Side-chain swaps in a minibinder against an AHSA1-like domain

The target is a eukaryotic Activator of Hsp90 ATPase AHSA1-like N-terminal domain-containing protein.

Target sequence: MEDRSKKPSDHLYWARTASTTQPVEHKPLDAAAQAALQSAAAKPGAAWNAAATWEEKDISKWAHELLSSTLLPTLAAAEAELTASEAAALPADSRGASGLRCALKVSAVSSVSGDVTHVLSRGKQRVVFELTLKLKLELELRESDGTLLQLVAGSLSLSEVANDDLDGARMPSSHKTSCDQPEWAPLLRAAAGRAWPPLKGALVALVEQAKEKWR

Starting minibinder sequence: GLPSPKMFRFFRKNAVRLYDKLKDTASPERVAIARRHKDAHNDGNLTPEQQHDLVLLLADAFPKTF

Predicted starting complex, target first:
């Protein structure tokens, strides 16, 4: 009579990652790896576990005010030629134009919400954030000679923007735009990413100012 | 003190996102740390103290912007 026992396998939660299999292929989390993890987690250090090794302060109210009054209202992307994708997003009766330039700015801060926490851990400051931002945008479309062709107004919404998003070159894929003029919505959506570099700069500035304020 | 439940939730949630972002481009050491945290998270086996130590490891591994 055969007793069915389950073999460890290379195995279901890594099945789609066979191309990255070296750490996983023939080793489920074995006793040695688990012991090393538990040993690291249980490492002695009364100073580690003392109340002073991790201190948190909720700074959300201060951060929301700084973002909405100071860091976000002045965001702008410098005027530049349309990219190919932006040019393709023009309304049909504008697509023949060449040399068009786009400037994008924040025209208002509709809301700032979410958590911002100052952390002191083992003598090191950290600022942890998870923010929802709702911004009004204005896009100025100009001819090469500076003539204003169109002012496009709309909004940008970012949900749960967190610290690891600052490493990304592109705006988080969860962002949403709306546009007051439907025929211009594709252009605003295509151009909204221009706001990401200055927005990252504002979030970096928030972190730096928070570390300075609660030194 | 120990990380608050909110802070622990943040690191658990962001470790998954970090792993998804890092597996294509990050150093082997950072990938290995993220994988260990992802595996421990998926297994549900860690005590609060072990979870706290993983939070510290993850915080040290992942960035200047923390």

All structures and changes in binding described here are computed predictions, not laboratory measurements.

The first design makes the swaps N14H+L18F+L56P. The binder's Asn14 grazes target Ala162 and Asp164, its Leu18 rests on Asp164, and its Leu56 lies against Trp54 and Arg122. Predicted binding is about unchanged, so the starting design remains the running best. His14 hydrogen-bonds to target Glu130 and Asp164, but Phe18 and Pro56 make little contact, so gains and losses may cancel.

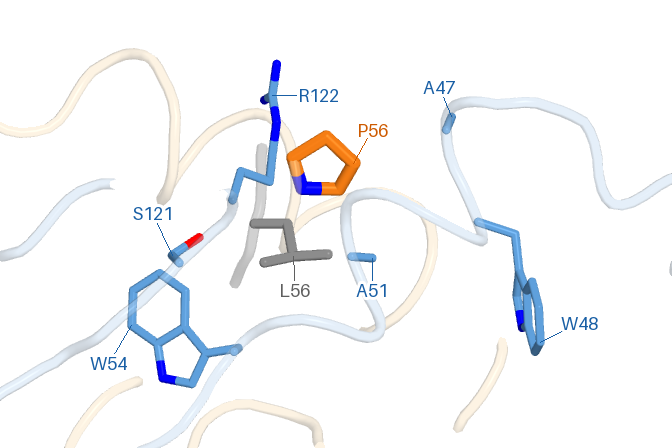
L56P near target Trp54 and Arg122, with the old side chain gray, the new one orange and target residues blue. Only one of the repeated predictions is pictured each time, with dashes for its possible hydrogen bonds; the description keeps to bonds found in a majority of the models.

In M7E+R35M, the binder gives up Met7, nestled among target Trp54, Glu56, Thr117 and Val128, and Arg35, which leans on target Trp14. The pair is expected to hurt badly and is dropped. No reliable pose emerges; one plausible cause is a carboxylate forced into a partly nonpolar site beside target Glu56.

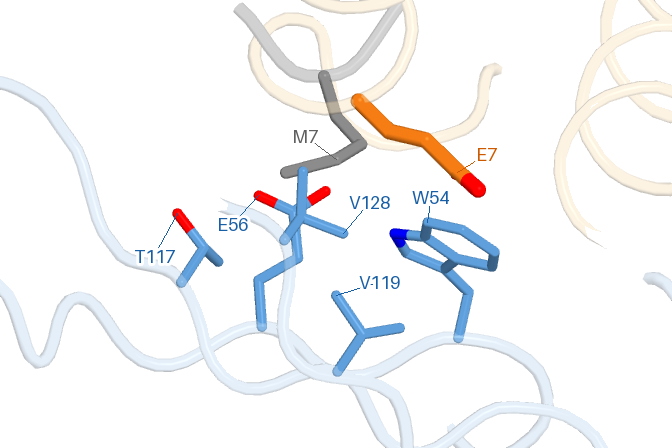
M7E overlaid on the earlier pose, with target Trp54, Glu56, Thr117 and Val128.

P3N+K38A replaces the binder's Pro3, which sits against target Trp54, and its Lys38, which brushes target Trp14. It is predicted to impair binding severely and is discarded. The binder cannot be placed confidently, perhaps because proline both covers Trp54 and stiffens the binder's opening loop.

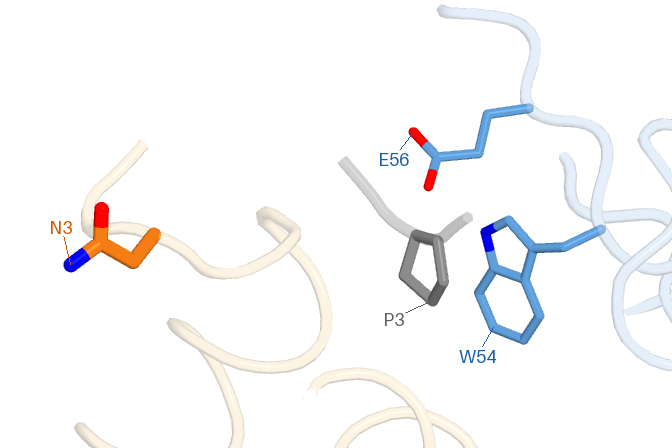
P3N overlaid on the earlier pose, with target Trp54 and Glu56.

L18R+K23R+F66R puts arginines at binder Leu18, on target Asp164, at Lys23, which has no steady partner, and at Phe66, on target Arg126 and Asn163. These swaps are expected to hurt and are not kept. Arg18 pairs with target Asp167, but Arg66 moves to target Leu166 and binder Thr65 loses its backbone hydrogen bond to Asn163. Disturbing the tail may outweigh the new salt bridge.

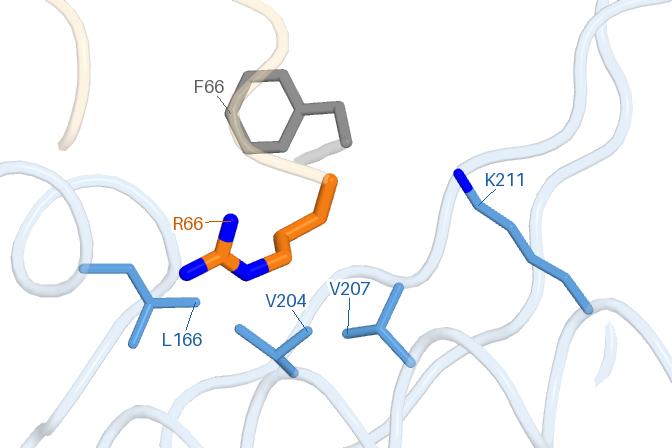
F66R near target Leu166 and Lys211, with the old binder overlaid on the new pose.

N14Q lengthens a side chain in the binder's first helix that only skims target Ala162 and Asp164. This swap is predicted to improve binding greatly and gives the new running best. Gln14 hydrogen-bonds to both backbone and side chain of Asp164, probably because the extra methylene brings its amide within reach. The binder also shifts, bringing its Gln50 and Asp53 onto target Trp14.

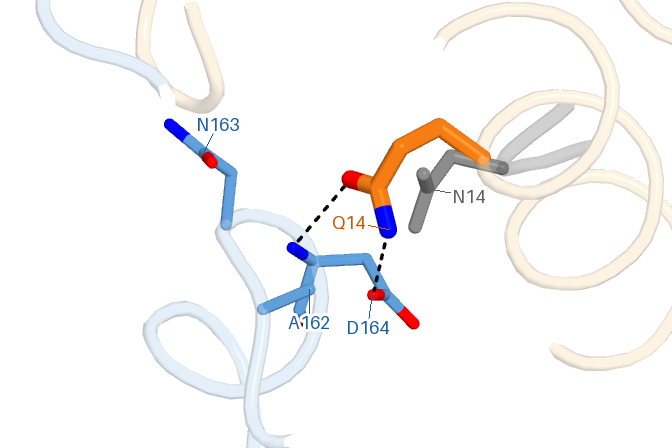
N14Q with target Ala162, Asn163 and Asp164.

F10I+N42E+V55A alters binder Phe10, spread over target Val128, Phe129 and Glu130, along with Asn42, which lacks steady contacts, and Val55, on target Trp54. The design is expected to hurt considerably and is set aside. Ile10 scarcely reaches the target, and neither Glu42 nor Ala55 engages it, suggesting that the smaller side chains leave nonpolar surface uncovered.

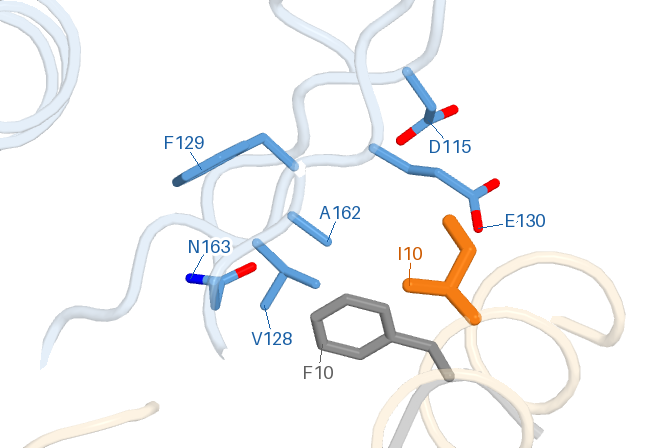
F10I with target Val128, Phe129 and Glu130.

T65Q changes a binder tail residue that touches target Asn163 and Asp164 and hydrogen-bonds to Asp167. Little difference in binding is predicted, and threonine stays. Gln65 lacks the Asp167 bond but keeps the packing and a backbone bond to Asn163, so the lost bond appears dispensable.

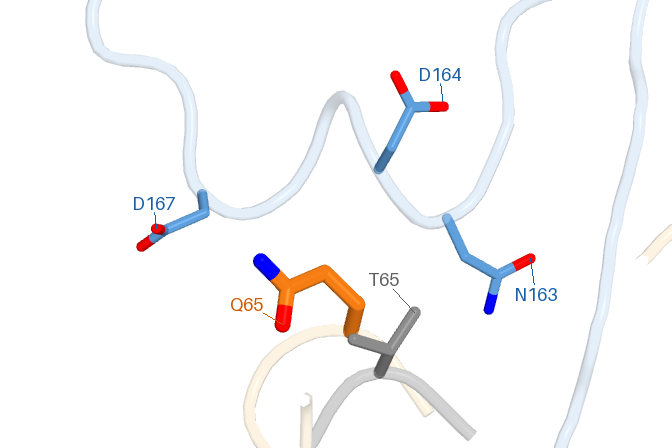
T65Q with target Asn163, Asp164 and Asp167.

Next comes R36F+D53E+L56E. Binder Arg36 touches target Ser19, Asp53 meets target Leu12 and Trp14, and Leu56 covers target Trp54. The set is expected neither to help nor to hurt and is not adopted. The binder's Glu53 and Glu56 form salt bridges with target Arg122 and Arg126 respectively, while Phe36 finds target Ala33 and Leu37, apparently an even trade.

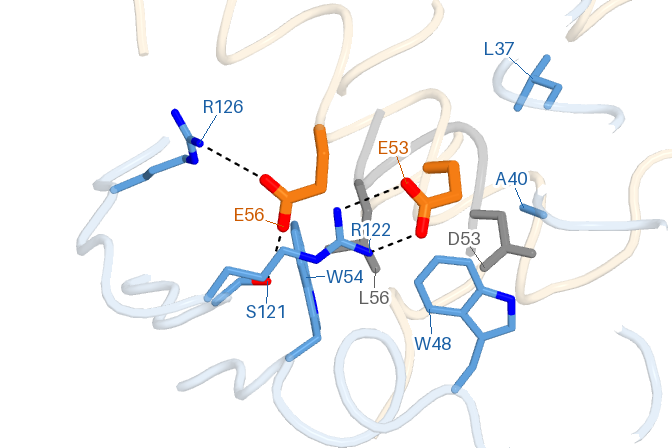
D53E+L56E with target Trp54, Ser121, Arg122 and Arg126.

V55L enlarges a residue in the binder's third helix that rests on target Trp54. Predicted binding holds level, and valine is retained. Leucine meets the same ring, so the added bulk seems tolerated without being useful.

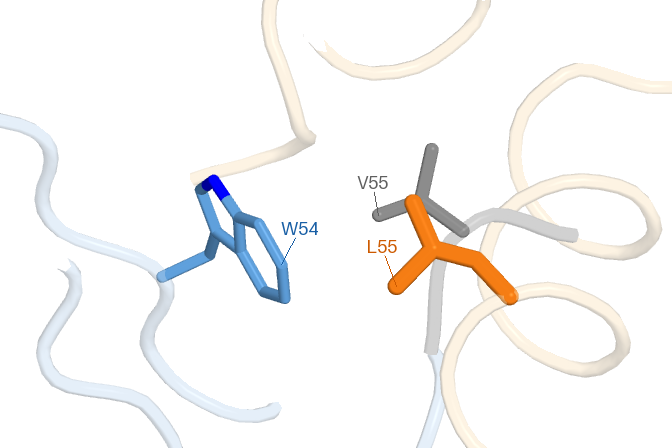
V55L with target Trp54.

M7Y+F11Y+R17H changes binder Met7 and Phe11, both against target Trp54, and Arg17, salt-bridged to target Asp164 and Asp165. Together they are predicted to impair binding sharply and are dropped. With no dependable pose, crowding around Trp54 and the loss of a positive charge are only candidate explanations.

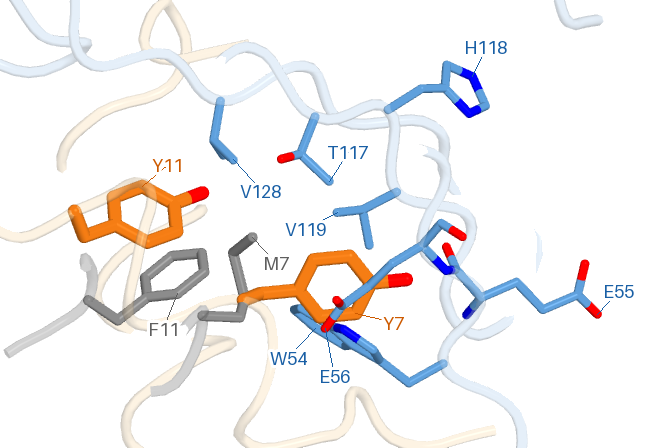
M7Y+F11Y overlaid on the earlier pose, with target Trp54, Thr117 and Val128.

F10L+K13T+L54E replaces binder Phe10, on target Val128 to Glu130, Lys13, paired with Glu130, and Leu54, which grazes target Ala15. No real change in binding is expected, and the running best stands. Leu10 still meets Glu130, whereas Thr13 and Glu54 hardly touch the target. The salt bridge seems inessential, though a new contact between binder Phe11 and Val128 may compensate.

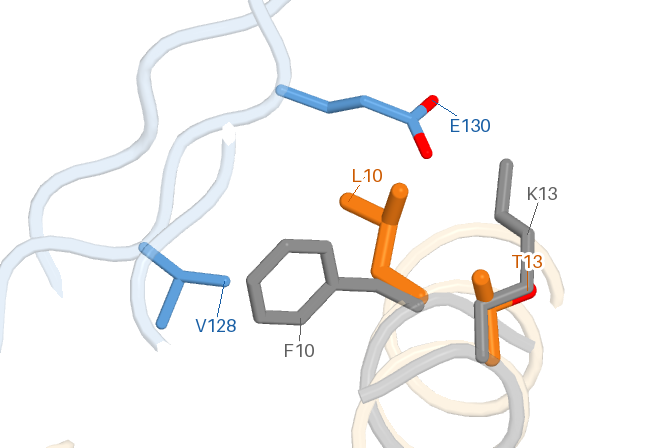
F10L+K13T near target Val128 and Glu130, with the old binder overlaid on the new pose.

In G1V+E29Y, the binder's Gly1 starts in light contact with target Ala52 to Trp54, and its Glu29 with target Arg16. The pair is expected to hurt and is left behind. Val1 adds little, Tyr29 reaches target Ala36 and Leu37, and binder Asp53 loses its hydrogen bond to target Trp14. These changes do not clearly explain the decline.

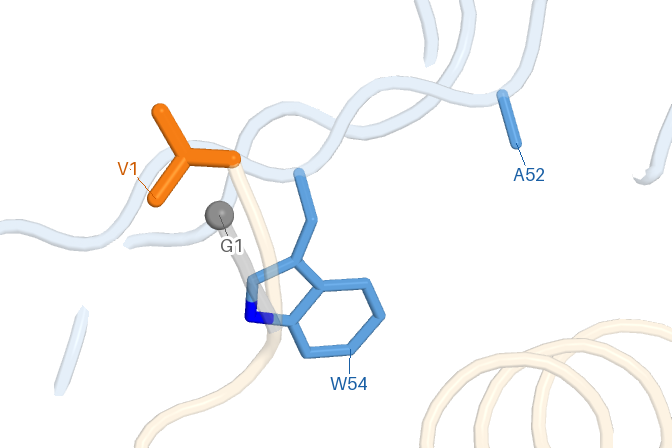
G1V with target Ala52 and Trp54.

A61Y+T65I changes binder Ala61, which has no steady partner, and Thr65, beside target Asn163, Asp164 and Asp167. Predicted to improve binding, this design becomes the running best. Ile65 keeps the backbone bond to Asn163 and extends its packing to target Leu166 and Asp167, while Tyr61 makes no lasting contact. Broader nonpolar coverage is a likely benefit, although neither swap is tested alone.

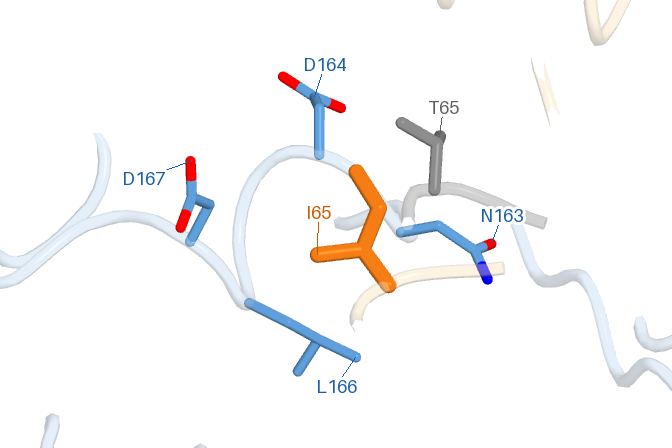
T65I with target Asn163, Asp164, Leu166 and Asp167.

R17P+L56S+I65M removes binder Arg17, now paired with target Glu160, Asp164 and Asp165, Leu56, on target Trp54 and Arg122, and Ile65, on the patch around target Leu166. The combination is expected to hurt greatly and is discarded. Pro17 loses the salt bridges, Ser56 leaves Trp54, and Met65 retains only its backbone bond. Proline may also distort the first helix, where Gln14 lets go of Asp164.

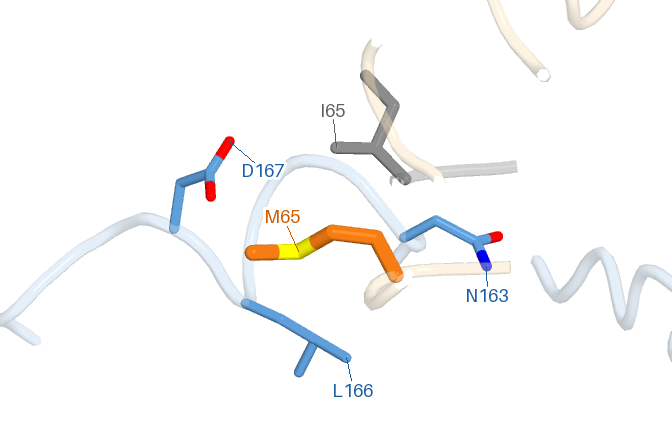
I65M near target Asn163, Leu166 and Asp167, with the old binder overlaid on the new pose.

R36F+D60E exchanges binder Arg36, now on target Ala33, and Asp60, which bridges target Arg122 and Arg126. It is predicted to impair binding and is not kept. Phe36 finds no steady partner and Glu60 pairs only with Arg122, so the shorter acid may fit better between the arginines.

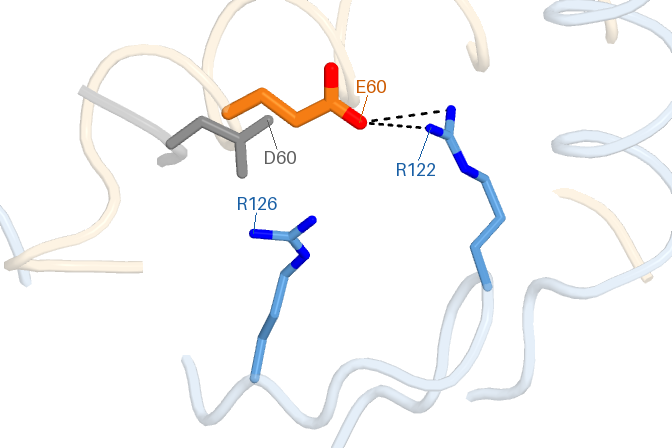
D60E with target Arg122 and Arg126.

D43Y+V55L involves the binder's loop residue Asp43, just touching target Pro8, and its Val55, on target Trp54. These swaps are expected to hurt substantially and are dropped. Tyr43 has no stable contact, and Leu55 stays on Trp54. Because V55L alone is neutral in an earlier design, suspicion falls on D43Y, but the contacts offer no explanation.

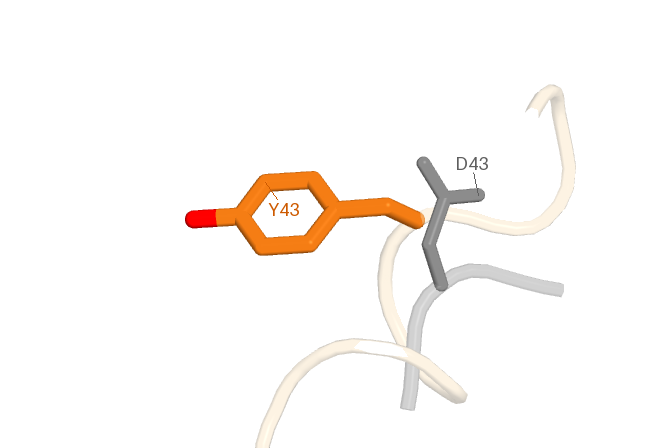
D43Y with the old binder overlaid on the new pose and no target residue near enough to draw.

M7L+L56E+P63S changes binder Met7, in the site lined by target Trp54 and Thr117, Leu56, on target Trp54 and Arg122, and Pro63, which lacks steady contacts. The design is expected to help and becomes the running best. Leu7 preserves most of methionine's packing, and Ser63 remains free. The binder's Glu56 hydrogen-bonds to target Ser121 and pairs with target Arg126. Charge matching plausibly contributes, though L56E also belongs to an earlier neutral set and cannot take sole credit.

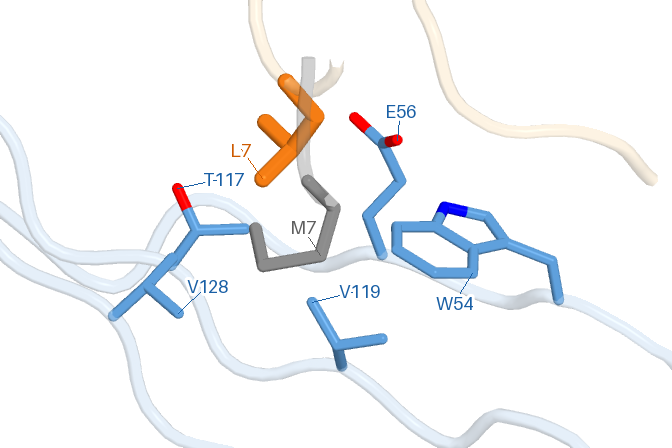
M7L with target Trp54, Glu56, Thr117 and Val128.

L7Q+Y61A replaces binder Leu7, against target Trp54, Glu56 and Thr117, and Tyr61, which now rests on target Lys27. The pair is predicted to impair binding markedly and is not adopted. Gln7 stays in the site and hydrogen-bonds to Thr117, while Ala61 loses Lys27. Burying a polar amide, removing the ring, or both could be responsible.

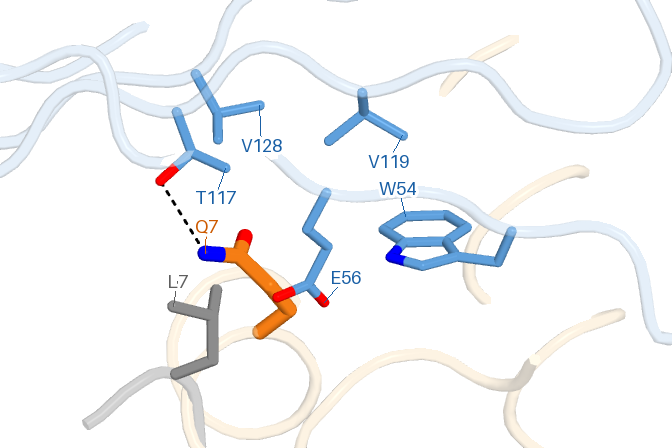
L7Q with target Trp54, Glu56 and Thr117.

The best design overall carries M7L+N14Q+L56E+A61Y+P63S+T65I and is predicted to bind far better than the start.

Final sequence: GLPSPKLFRFFRKQAVRLYDKLKDTASPERVAIARRHKDAHNDGNLTPEQQHDLVELLADYFSKIF

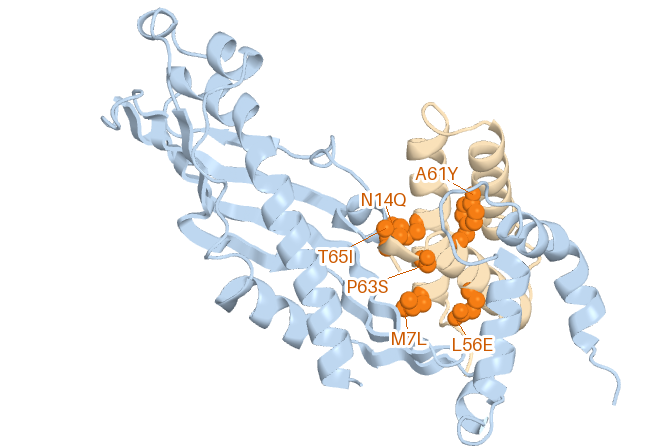
The final complex, with the target pale blue, the binder pale orange and side chains that differ from the start as orange spheres.

The predictions favor a binder that covers target Trp54 and Val128 with nonpolar side chains: Pro3, leucine or methionine at position 7, Phe10, Phe11 and Val55. At the acidic patch around target Asp164, they favor hydrogen-bond donors and positive charge, notably Gln14, the only gain traced to a single swap, and Arg17. The target's Arg122, Lys124 and Arg126 suit acidic partners such as the binder's Glu56 and Asp60. Toward the tail, Tyr61 and Ile65 are favored together, with the backbone bond to target Asn163 intact.

What to avoid is less certain, because it is inferred from combined swaps. The predictions disfavor polar or aromatic residues at binder position 7, proline within the first helix, tyrosine at position 43, a longer acid at position 60, and stripping the nonpolar cover supplied by Pro3 and Val55. A new hydrogen bond or salt bridge often brings no predicted gain when existing packing is lost along with it.